Designing a nanobody against a cyanobacterial Clp R domain

The target is a Clp R domain-containing protein from Cyanophyceae, possibly just one domain of it: MLAQGESRHLRHNFVGTEQILLGLIAEGTSIAAITLNRHKVNLKNARIEVERIIGRGSDNVAEEIPFTPRAKQLLELSKKEADELGHNYVGTEHLLLGLIREGDGVGVKVLKKLGVDLQRLRNLVLRTISS

The starting binder is a nanobody of 119 residues: QVQLQESGGGLVQAGGSLRLSCAASGSISGIVLMGWYRQAPGKLRELVAAIFSDGVSVYADSVKGRFTISRDNAKNTVYLQMNSLKAEDTAVYYCNAMKYASGSRYSYWGQGTQVTVSS

The predicted pose of the binder on its target:
């Protein structure tokens, strides 16, 4: 799980919305990663802002790391986004839409700090996937 | 479905230029994004450049200012102009197209073209 790998990189004991965001960017080949790049979000600048908000944790992070309540809500909202679009899968684009829809977690705060207009990002994703 | 044919790779001296082409054919309706990725031996595949259907381009930081992606819609072909090449640009370059159809996402890859930059 890319999101869990990003939490281990920052030495934190929980997978939050910020780790899911970092995982989307780190995957690199998906529409979520590319649309974030179009909004000037890359792994370097996102990691810096995540660390600024939540800091680095201890060196002794468990191998399996639980999700925060907001991260669990993001995952449920992602499924809802796919369902509303009539899509038969949940992809990185739906995870990004779910992150935006969740609205209050550290992942969204990182995007706002980096200057991202969340409504414009949502519109770009939707326009891209509906061609 | 969608077939991608890359061309233009080869051996080039550092500081030189190459132009890669990727022609898309088949069921190309619904392609929303095309791009170039590269993979050096022992490394993960990484984005180099991508172009959206509205013509906006994105680039990896390592290639900004040196590489340019463009598209010829009449030929369904994307190009990657690679200038000021460095040894670190040596990799297999892959074309990718992403298509949405019938509630599903499809991703298509070319066979890859080798770019080798010598000192």
């Amino acid at each position: 799980m890319l999101a869990q790998g990003e939490s281990r990189h920052l030495r934190h004991n929980f997978v939050g919305t910020e780790q899911i965001l970092l995982g989307l960017i780190a995957e690199g080949t998906s529409i979520a990663a590319i649309t974030l790049n179009r909004h000037k979000v890359n792994l370097k600048n996102a990691r810096i802002e995540v660390e600024r908000i939540i800091g680095r944790g201890s060196d002794n992070v468990a191998e399996e790391i639980p999700f925060t309540p907001r991260a669990k809500q993001l995952l449920e909202l992602s499924k809802k986004e796919a369902d509303e679009l009539g899509h038969n899968y949940v992809g990185t684009e739906h995870l990004l839409l779910g992150l935006i829809r969740e609205g209050d977690g550290v992942g969204v705060k990182v995007l706002k700090k980096l200057g991202v207009d969340l409504q414009r990002l949502r519109n770009l994703v939707l326009r891209t996937i509906s061609s | 479905q969608v077939q991608l044919q890359e061309s233009g790779g080869g051996l080039v001296q550092a500081g030189g230029s190459l132009r890669l082409s990727c022609a898309a054919s088949g069921s190309i309706s619904g392609i929303v994004l095309m791009g170039w990725y590269r993979q050096a031996p022992g490394k993960l595949r990484e984005l180099v450049a991508a172009i959206f259907s509205d013509g906006v381009s994105v680039y990896a930081d390592s290639v900004k200012g040196r590489f340019t992606i463009s598209r010829d819609n009449a030929k369904n072909t994307v190009y990657l102009q690679m200038n000021s090449l460095k040894a670190e640009d040596t990799a297999v370059y892959y074309c990718n197209a992403m298509k949405y159809a019938s509630g599903s996402r499809y991703s298509y890859w070319g066979q890859g073209t080798q770019v080798t930059v010598s000192s």

Residues are numbered sequentially along each chain, not by an antibody scheme. The target site combines helical residues, including I31, I34, T35, R38, E93, T128 and I129, with loop residues such as T29, S30, H87, N88 and Y89. The binder meets it with its three binding loops, CDR1, CDR2 and CDR3, and part of its framework. All structures and binding effects here come from evaluating computer models, and none is measured. Each candidate is built on and compared with the reference, the best design so far, which is initially the starting binder.

Would D54G/Y59N be predicted to bind the target more weakly than the reference, or more strongly? Far more weakly, most likely. In CDR2, D54 forms salt bridges with target R38 and R127, while Y59 only grazes target N37. Glycine removes the negative charge, a plausible cause, but the candidate has no reliable modelled pose, so its contacts are unknown.

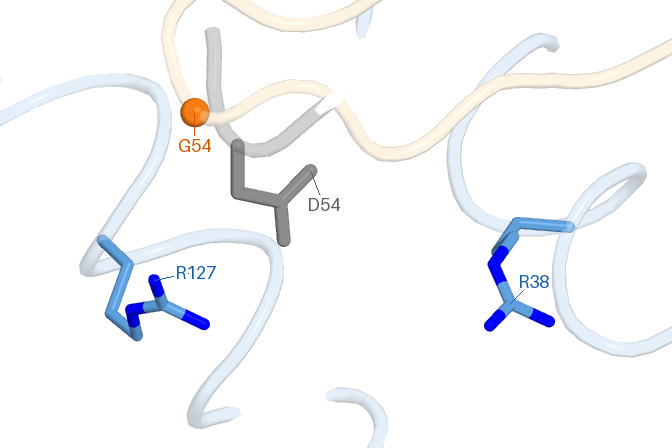
D54G beside target R38 and R127, with the old side chain gray, the new one orange and target residues blue. These views use one predicted model apiece and draw its polar contacts as dashes; some don't hold up in repeat predictions, and the text doesn't count them.

Could F52Q/Y100K cost the binder some of its predicted grip? Yes, the modelled grip loosens greatly. F52 in CDR2 rests against target I34, T35, R38 and T128. Y100 in CDR3 lies against target I31, H87 and I129 and hydrogen-bonds to E93. No dependable pose emerges, perhaps because polar side chains now face largely nonpolar surfaces.

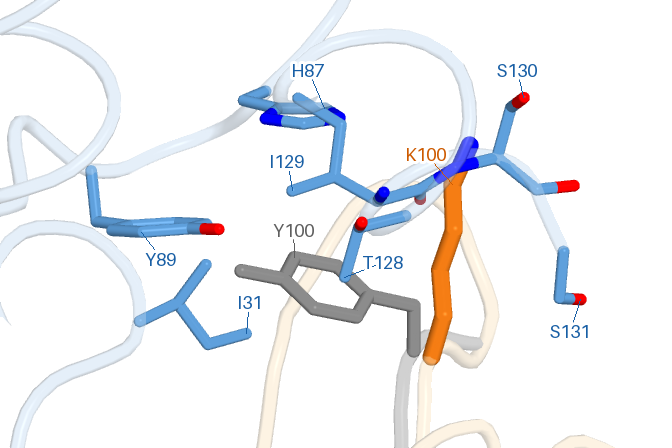
Y100K overlaid on the reference pose, near target I31, H87 and I129.

Would F52E/G103M be expected to bind less well than the reference? Yes, much weaker binding is predicted, and the candidate cannot be placed with confidence. Glutamate puts a charge where the ring covers target I34. Methionine adds bulk at G103 in CDR3, whose backbone hydrogen-bonds to the backbone of target N88. Either could be responsible.

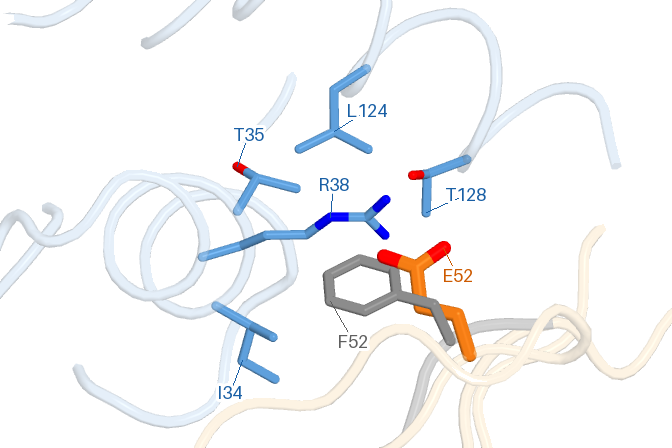
F52E overlaid on the reference pose, near target I34, T35, R38 and T128.

Would L33I/S104N be predicted to bind more weakly or more strongly? More strongly, most likely. In CDR1, isoleucine keeps leucine's contact with target I34 and adds T128, suggesting a better fit for its branching. In CDR3, N104 gives up serine's hydrogen bond to target N88 and only brushes N88 and Y89. Binder R105 gains target I31, and framework W109 gains target T29 as binder Y37 loses its hydrogen bond there. Neither replacement can be credited alone, and both enter the reference.

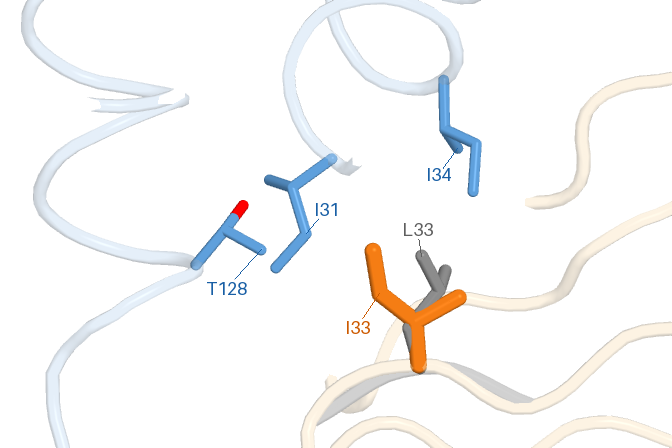
L33I beside target I31, I34 and T128.

Could M98F/R105K cost the binder some of its modelled grip? No, the predicted grip tightens. In CDR3, M98 touches only target I31, whereas F98 spreads across S30, I31 and I34, as a broad nonpolar ring can. K105 exchanges arginine's contact with target I31 for one with E93, while keeping Y89 and the salt bridge to E93. This pair is carried forward too.

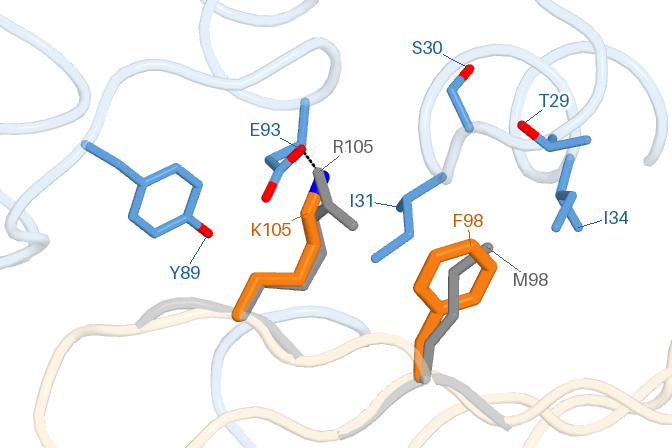
M98F and R105K with target S30, I31, I34, Y89 and E93.

Would V32R/D54A be expected to bind less well? Yes, weaker binding is predicted. V32 in CDR1 rests on target T128 and S131; arginine keeps T128 and hydrogen-bonds to the backbones of R127 and S130. Alanine at 54 loses the salt bridge to target R38, and binder F52 also loses R38 while gaining L124. Framework D61 gains a hydrogen bond to target N42. The new contacts apparently do not repay the losses around R38.

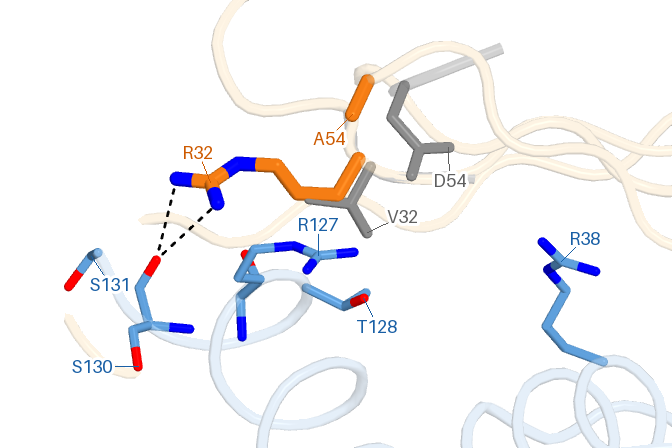
V32R and D54A with target R38, R127, T128 and S130.

Would the modelled binding of F52L/Y100M be weaker or stronger? Much weaker, most likely, with no trustworthy pose. Both new side chains are hydrophobic, but neither offers the flat ring that lies against target I34 or I31, and the hydrogen bond to target E93 cannot persist. Nonpolar character alone seems insufficient at one or both positions.

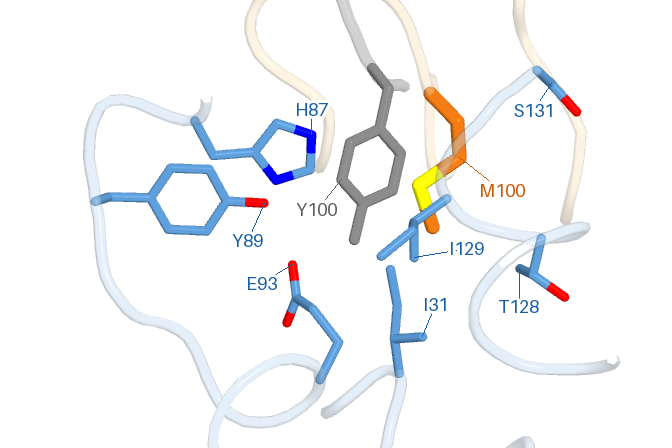
Y100M overlaid on the reference pose, near target I31, H87, E93 and I129.

Could Y59Q/G103E cost the binder some of its predicted grip? Yes, the computed grip loosens sharply, and no convincing pose is found. Y59 has only its faint contact with target N37 to lose. Glycine allows backbone shapes that other residues resist, so glutamate at 103 may disturb the hydrogen bond to target N88.

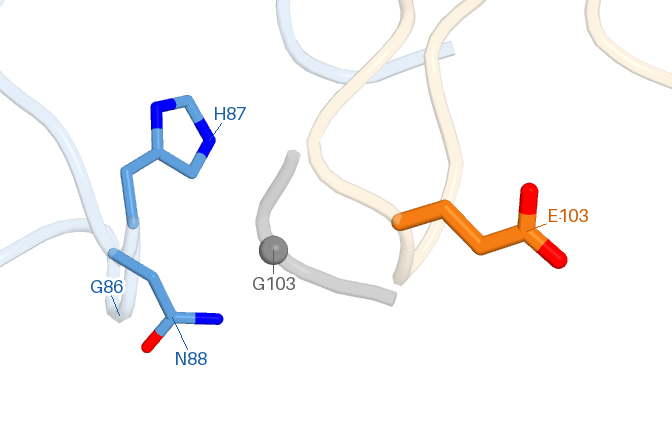
G103E overlaid on the reference pose, near target G86, H87 and N88.

Would F52M/S53A be expected to bind less well? Yes, far weaker binding is predicted, and the pose is uncertain. S53 in CDR2 has no lasting target contact, which points suspicion at position 52. A flexible methionine may fill the space between target I34, T35, R38 and T128 less well than a rigid ring.

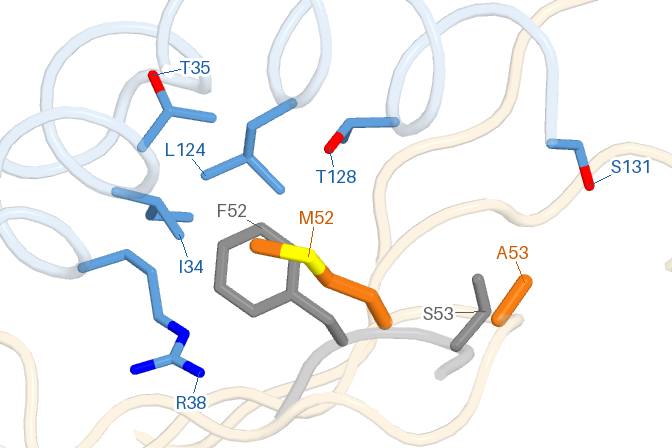
F52M and S53A near target I34, T35, R38 and T128.

Would V58D/Y100H be predicted to bind more weakly or more strongly? Far more weakly, most likely. V58 in CDR2 lies against target N37 and R38. Aspartate might seem to suit the arginine, but it removes a nonpolar contact, while histidine brings a smaller, more polar ring toward target I31 and I129. Without a reliable pose, the cause stays open.

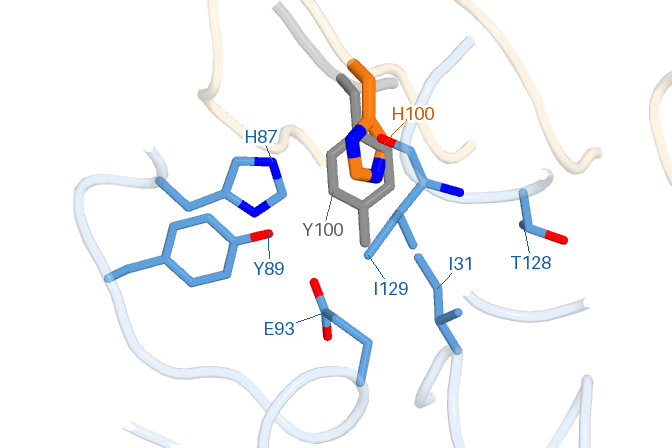
Y100H overlaid on the reference pose, near target I31, H87, E93 and I129.

Could F98I/G103I cost the binder some of its modelled grip? Yes, the predicted grip loosens severely, and the candidate finds no settled position. Isoleucine probably covers less of target S30, I31 and I34 than F98 does. At 103, its branched side chain restricts the backbone that pairs with target N88.

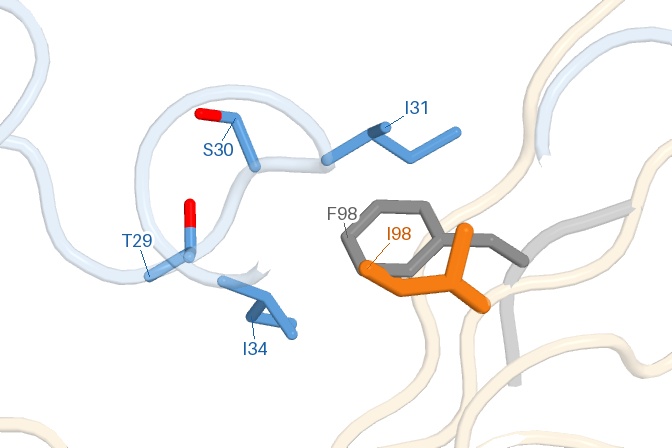
F98I near target T29, S30, I31 and I34.

Would Y100N/N104Q be expected to bind less well? Yes, much weaker binding is predicted, again without a dependable pose. Glutamine merely lengthens a side chain that skims target N88 and Y89. The likelier cause is the small, polar asparagine at 100, facing hydrophobic target I31 and I129.

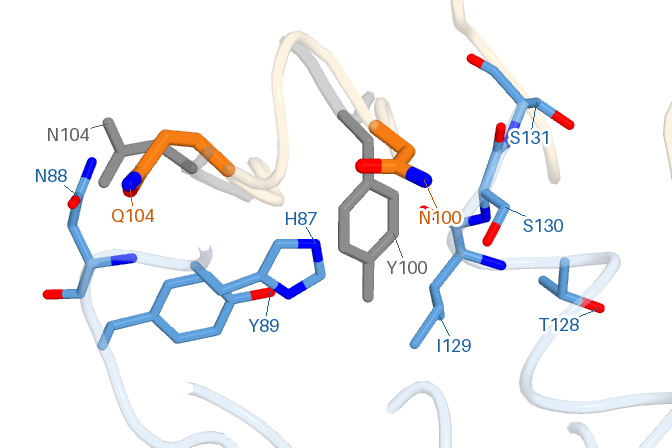
Y100N and N104Q overlaid on the reference pose, near target H87, N88, Y89 and I129.

Would the computed binding of V32Q/V58F be weaker or stronger? Far weaker, most likely. Two compact valines give way to larger residues, a polar one beside target T128 and S131 and an aromatic one beside N37 and R38. Crowding is possible, but the pose is too uncertain to show it.

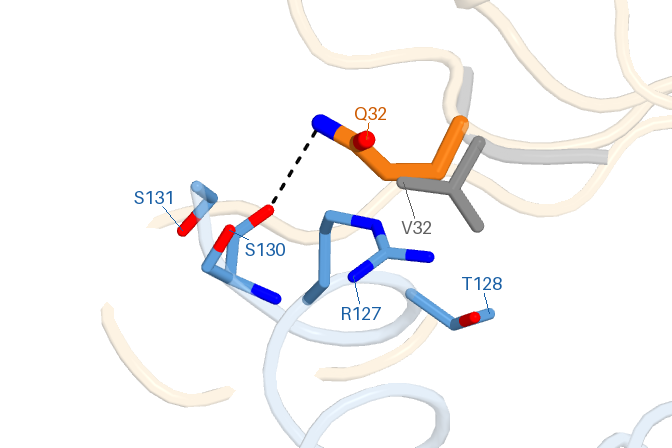
V32Q near target R127, T128, S130 and S131.

Could S102G/K105R cost the binder some of its modelled grip? No, the predicted grip stays about as before. Position 102 in CDR3 scarcely reaches target N88 as either residue. Arginine, like lysine, lies against target Y89 and forms a salt bridge with E93, so either long, positive side chain seems to serve. The reference is unchanged.

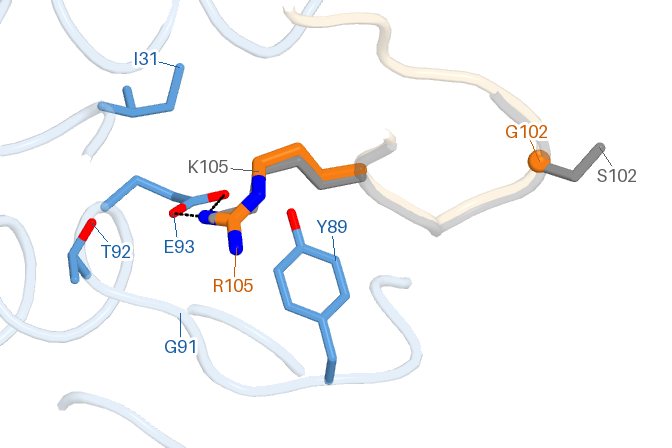
S102G and K105R, with target I31, Y89 and E93 drawn.

Would F98L/N104R be expected to bind less well? Yes, far weaker binding is predicted. Leucine only grazes target T29, I31 and I34, where phenylalanine sits firmly on S30, I31 and I34. R104 stays as marginal to target N88 and Y89 as asparagine, and neighboring binder G103 loses its backbone bond to N88. Binder D61 gains a hydrogen bond to target N42, but that apparently cannot offset a loosened CDR3.

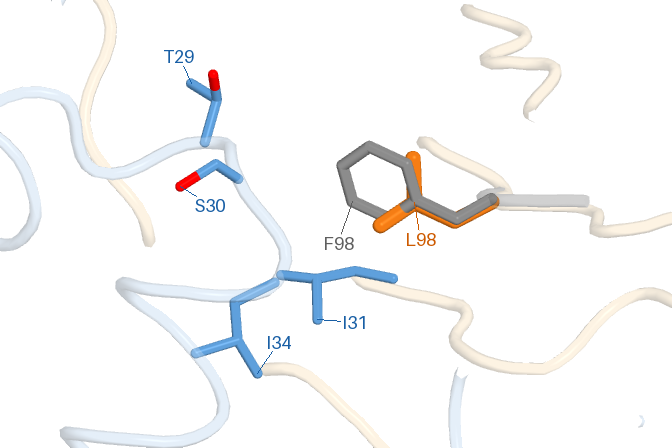
F98L beside target T29, S30, I31 and I34.

Would S57G/Y100I be predicted to bind more weakly or more strongly? More strongly, most likely. Position 57 in CDR2 has no lasting target contact before or after. I100 keeps only target I129, giving up I31, H87 and the hydrogen bond to E93. Elsewhere, binder A50 gains target I34, F52 gains L124 and F98 gains T29. The binder may settle more closely, though either replacement could cause that. Both join the reference, so tyrosine at 100 is evidently dispensable here.

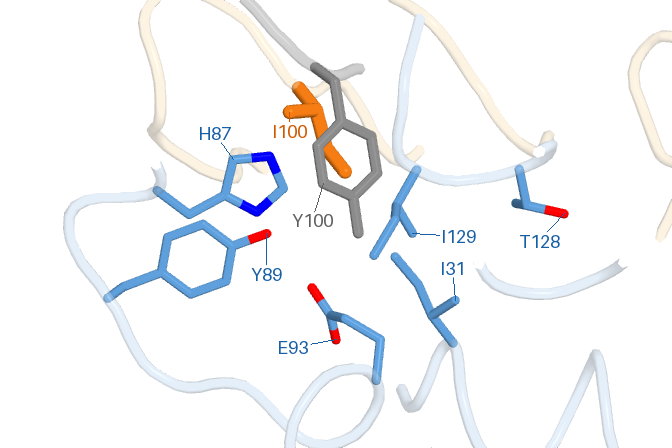
Y100I with target I31, H87, E93 and I129.

Could F52Y/K105R cost the binder some of its computed grip? Yes, the predicted grip loosens greatly. Tyrosine keeps target I34, R38 and T128 and hydrogen-bonds to T35 and its backbone, but loses L124, while binder F98 loses target T29. R105 keeps Y89 and E93 and adds target I31. Since arginine appears harmless alongside S102G, the new hydroxyl is the likelier cause, perhaps displacing the ring despite its hydrogen bonds.

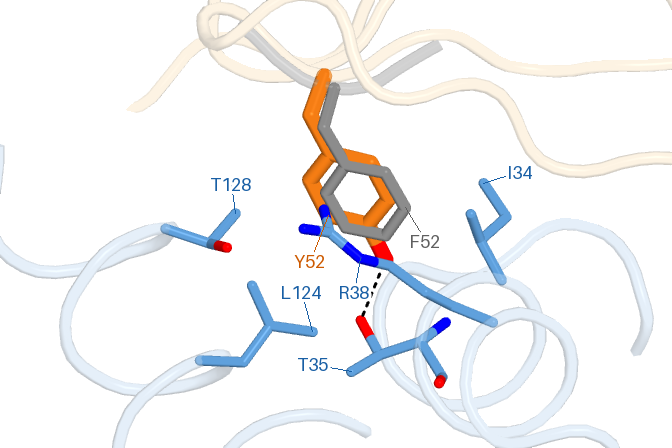
F52Y beside target I34, T35, R38, L124 and T128.

Would I33Q/K105F be expected to bind less well? Yes, much weaker binding is predicted, with no credible pose. Glutamine places a polar group where I33 meets target I31, I34 and T128. Phenylalanine might suit target Y89, but it cannot replace the salt bridge to E93. Either loss could account for the result.

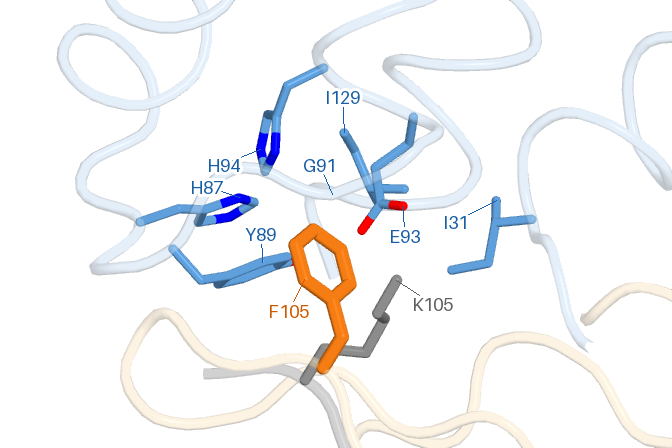
K105F overlaid on the reference pose, near target I31, Y89 and E93.

The best design overall carries L33I/S57G/M98F/Y100I/S104N/R105K. It is predicted to bind far better than the starting nanobody, although its modelled interface is only moderately certain.

Its sequence is: QVQLQESGGGLVQAGGSLRLSCAASGSISGIVIMGWYRQAPGKLRELVAAIFSDGVGVYADSVKGRFTISRDNAKNTVYLQMNSLKAEDTAVYYCNAFKIASGNKYSYWGQGTQVTVSS

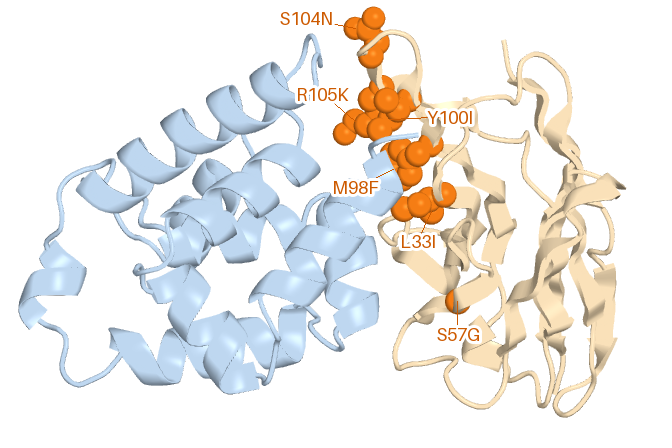
The whole final complex, with the target pale blue, the binder pale orange and side chains that differ from the start as orange spheres.

The predictions favor a binder that covers the nonpolar surface around target I31, I34, L124, T128 and I129 with well-fitted hydrophobic side chains. These are phenylalanine at binder positions 52 and 98 and isoleucine at 33 and 100, with compact valines at 32 and 58 on the edges. Around that core they favor aspartate at 54 for target R38, lysine or arginine at 105 for target E93, and glycine at 103 for the backbone bond to target N88.

They disfavor any tested substitute for F52, even tyrosine, as well as leucine or isoleucine at 98, polar residues at 33 or 100, a side chain at 103, and removal of either salt bridge. Because every candidate changes two residues, these preferences are inferences, best supported where a pattern recurs, as at 52 and 103. In these models, extra hydrogen bonds do not guarantee a gain, and close nonpolar fit appears to matter more.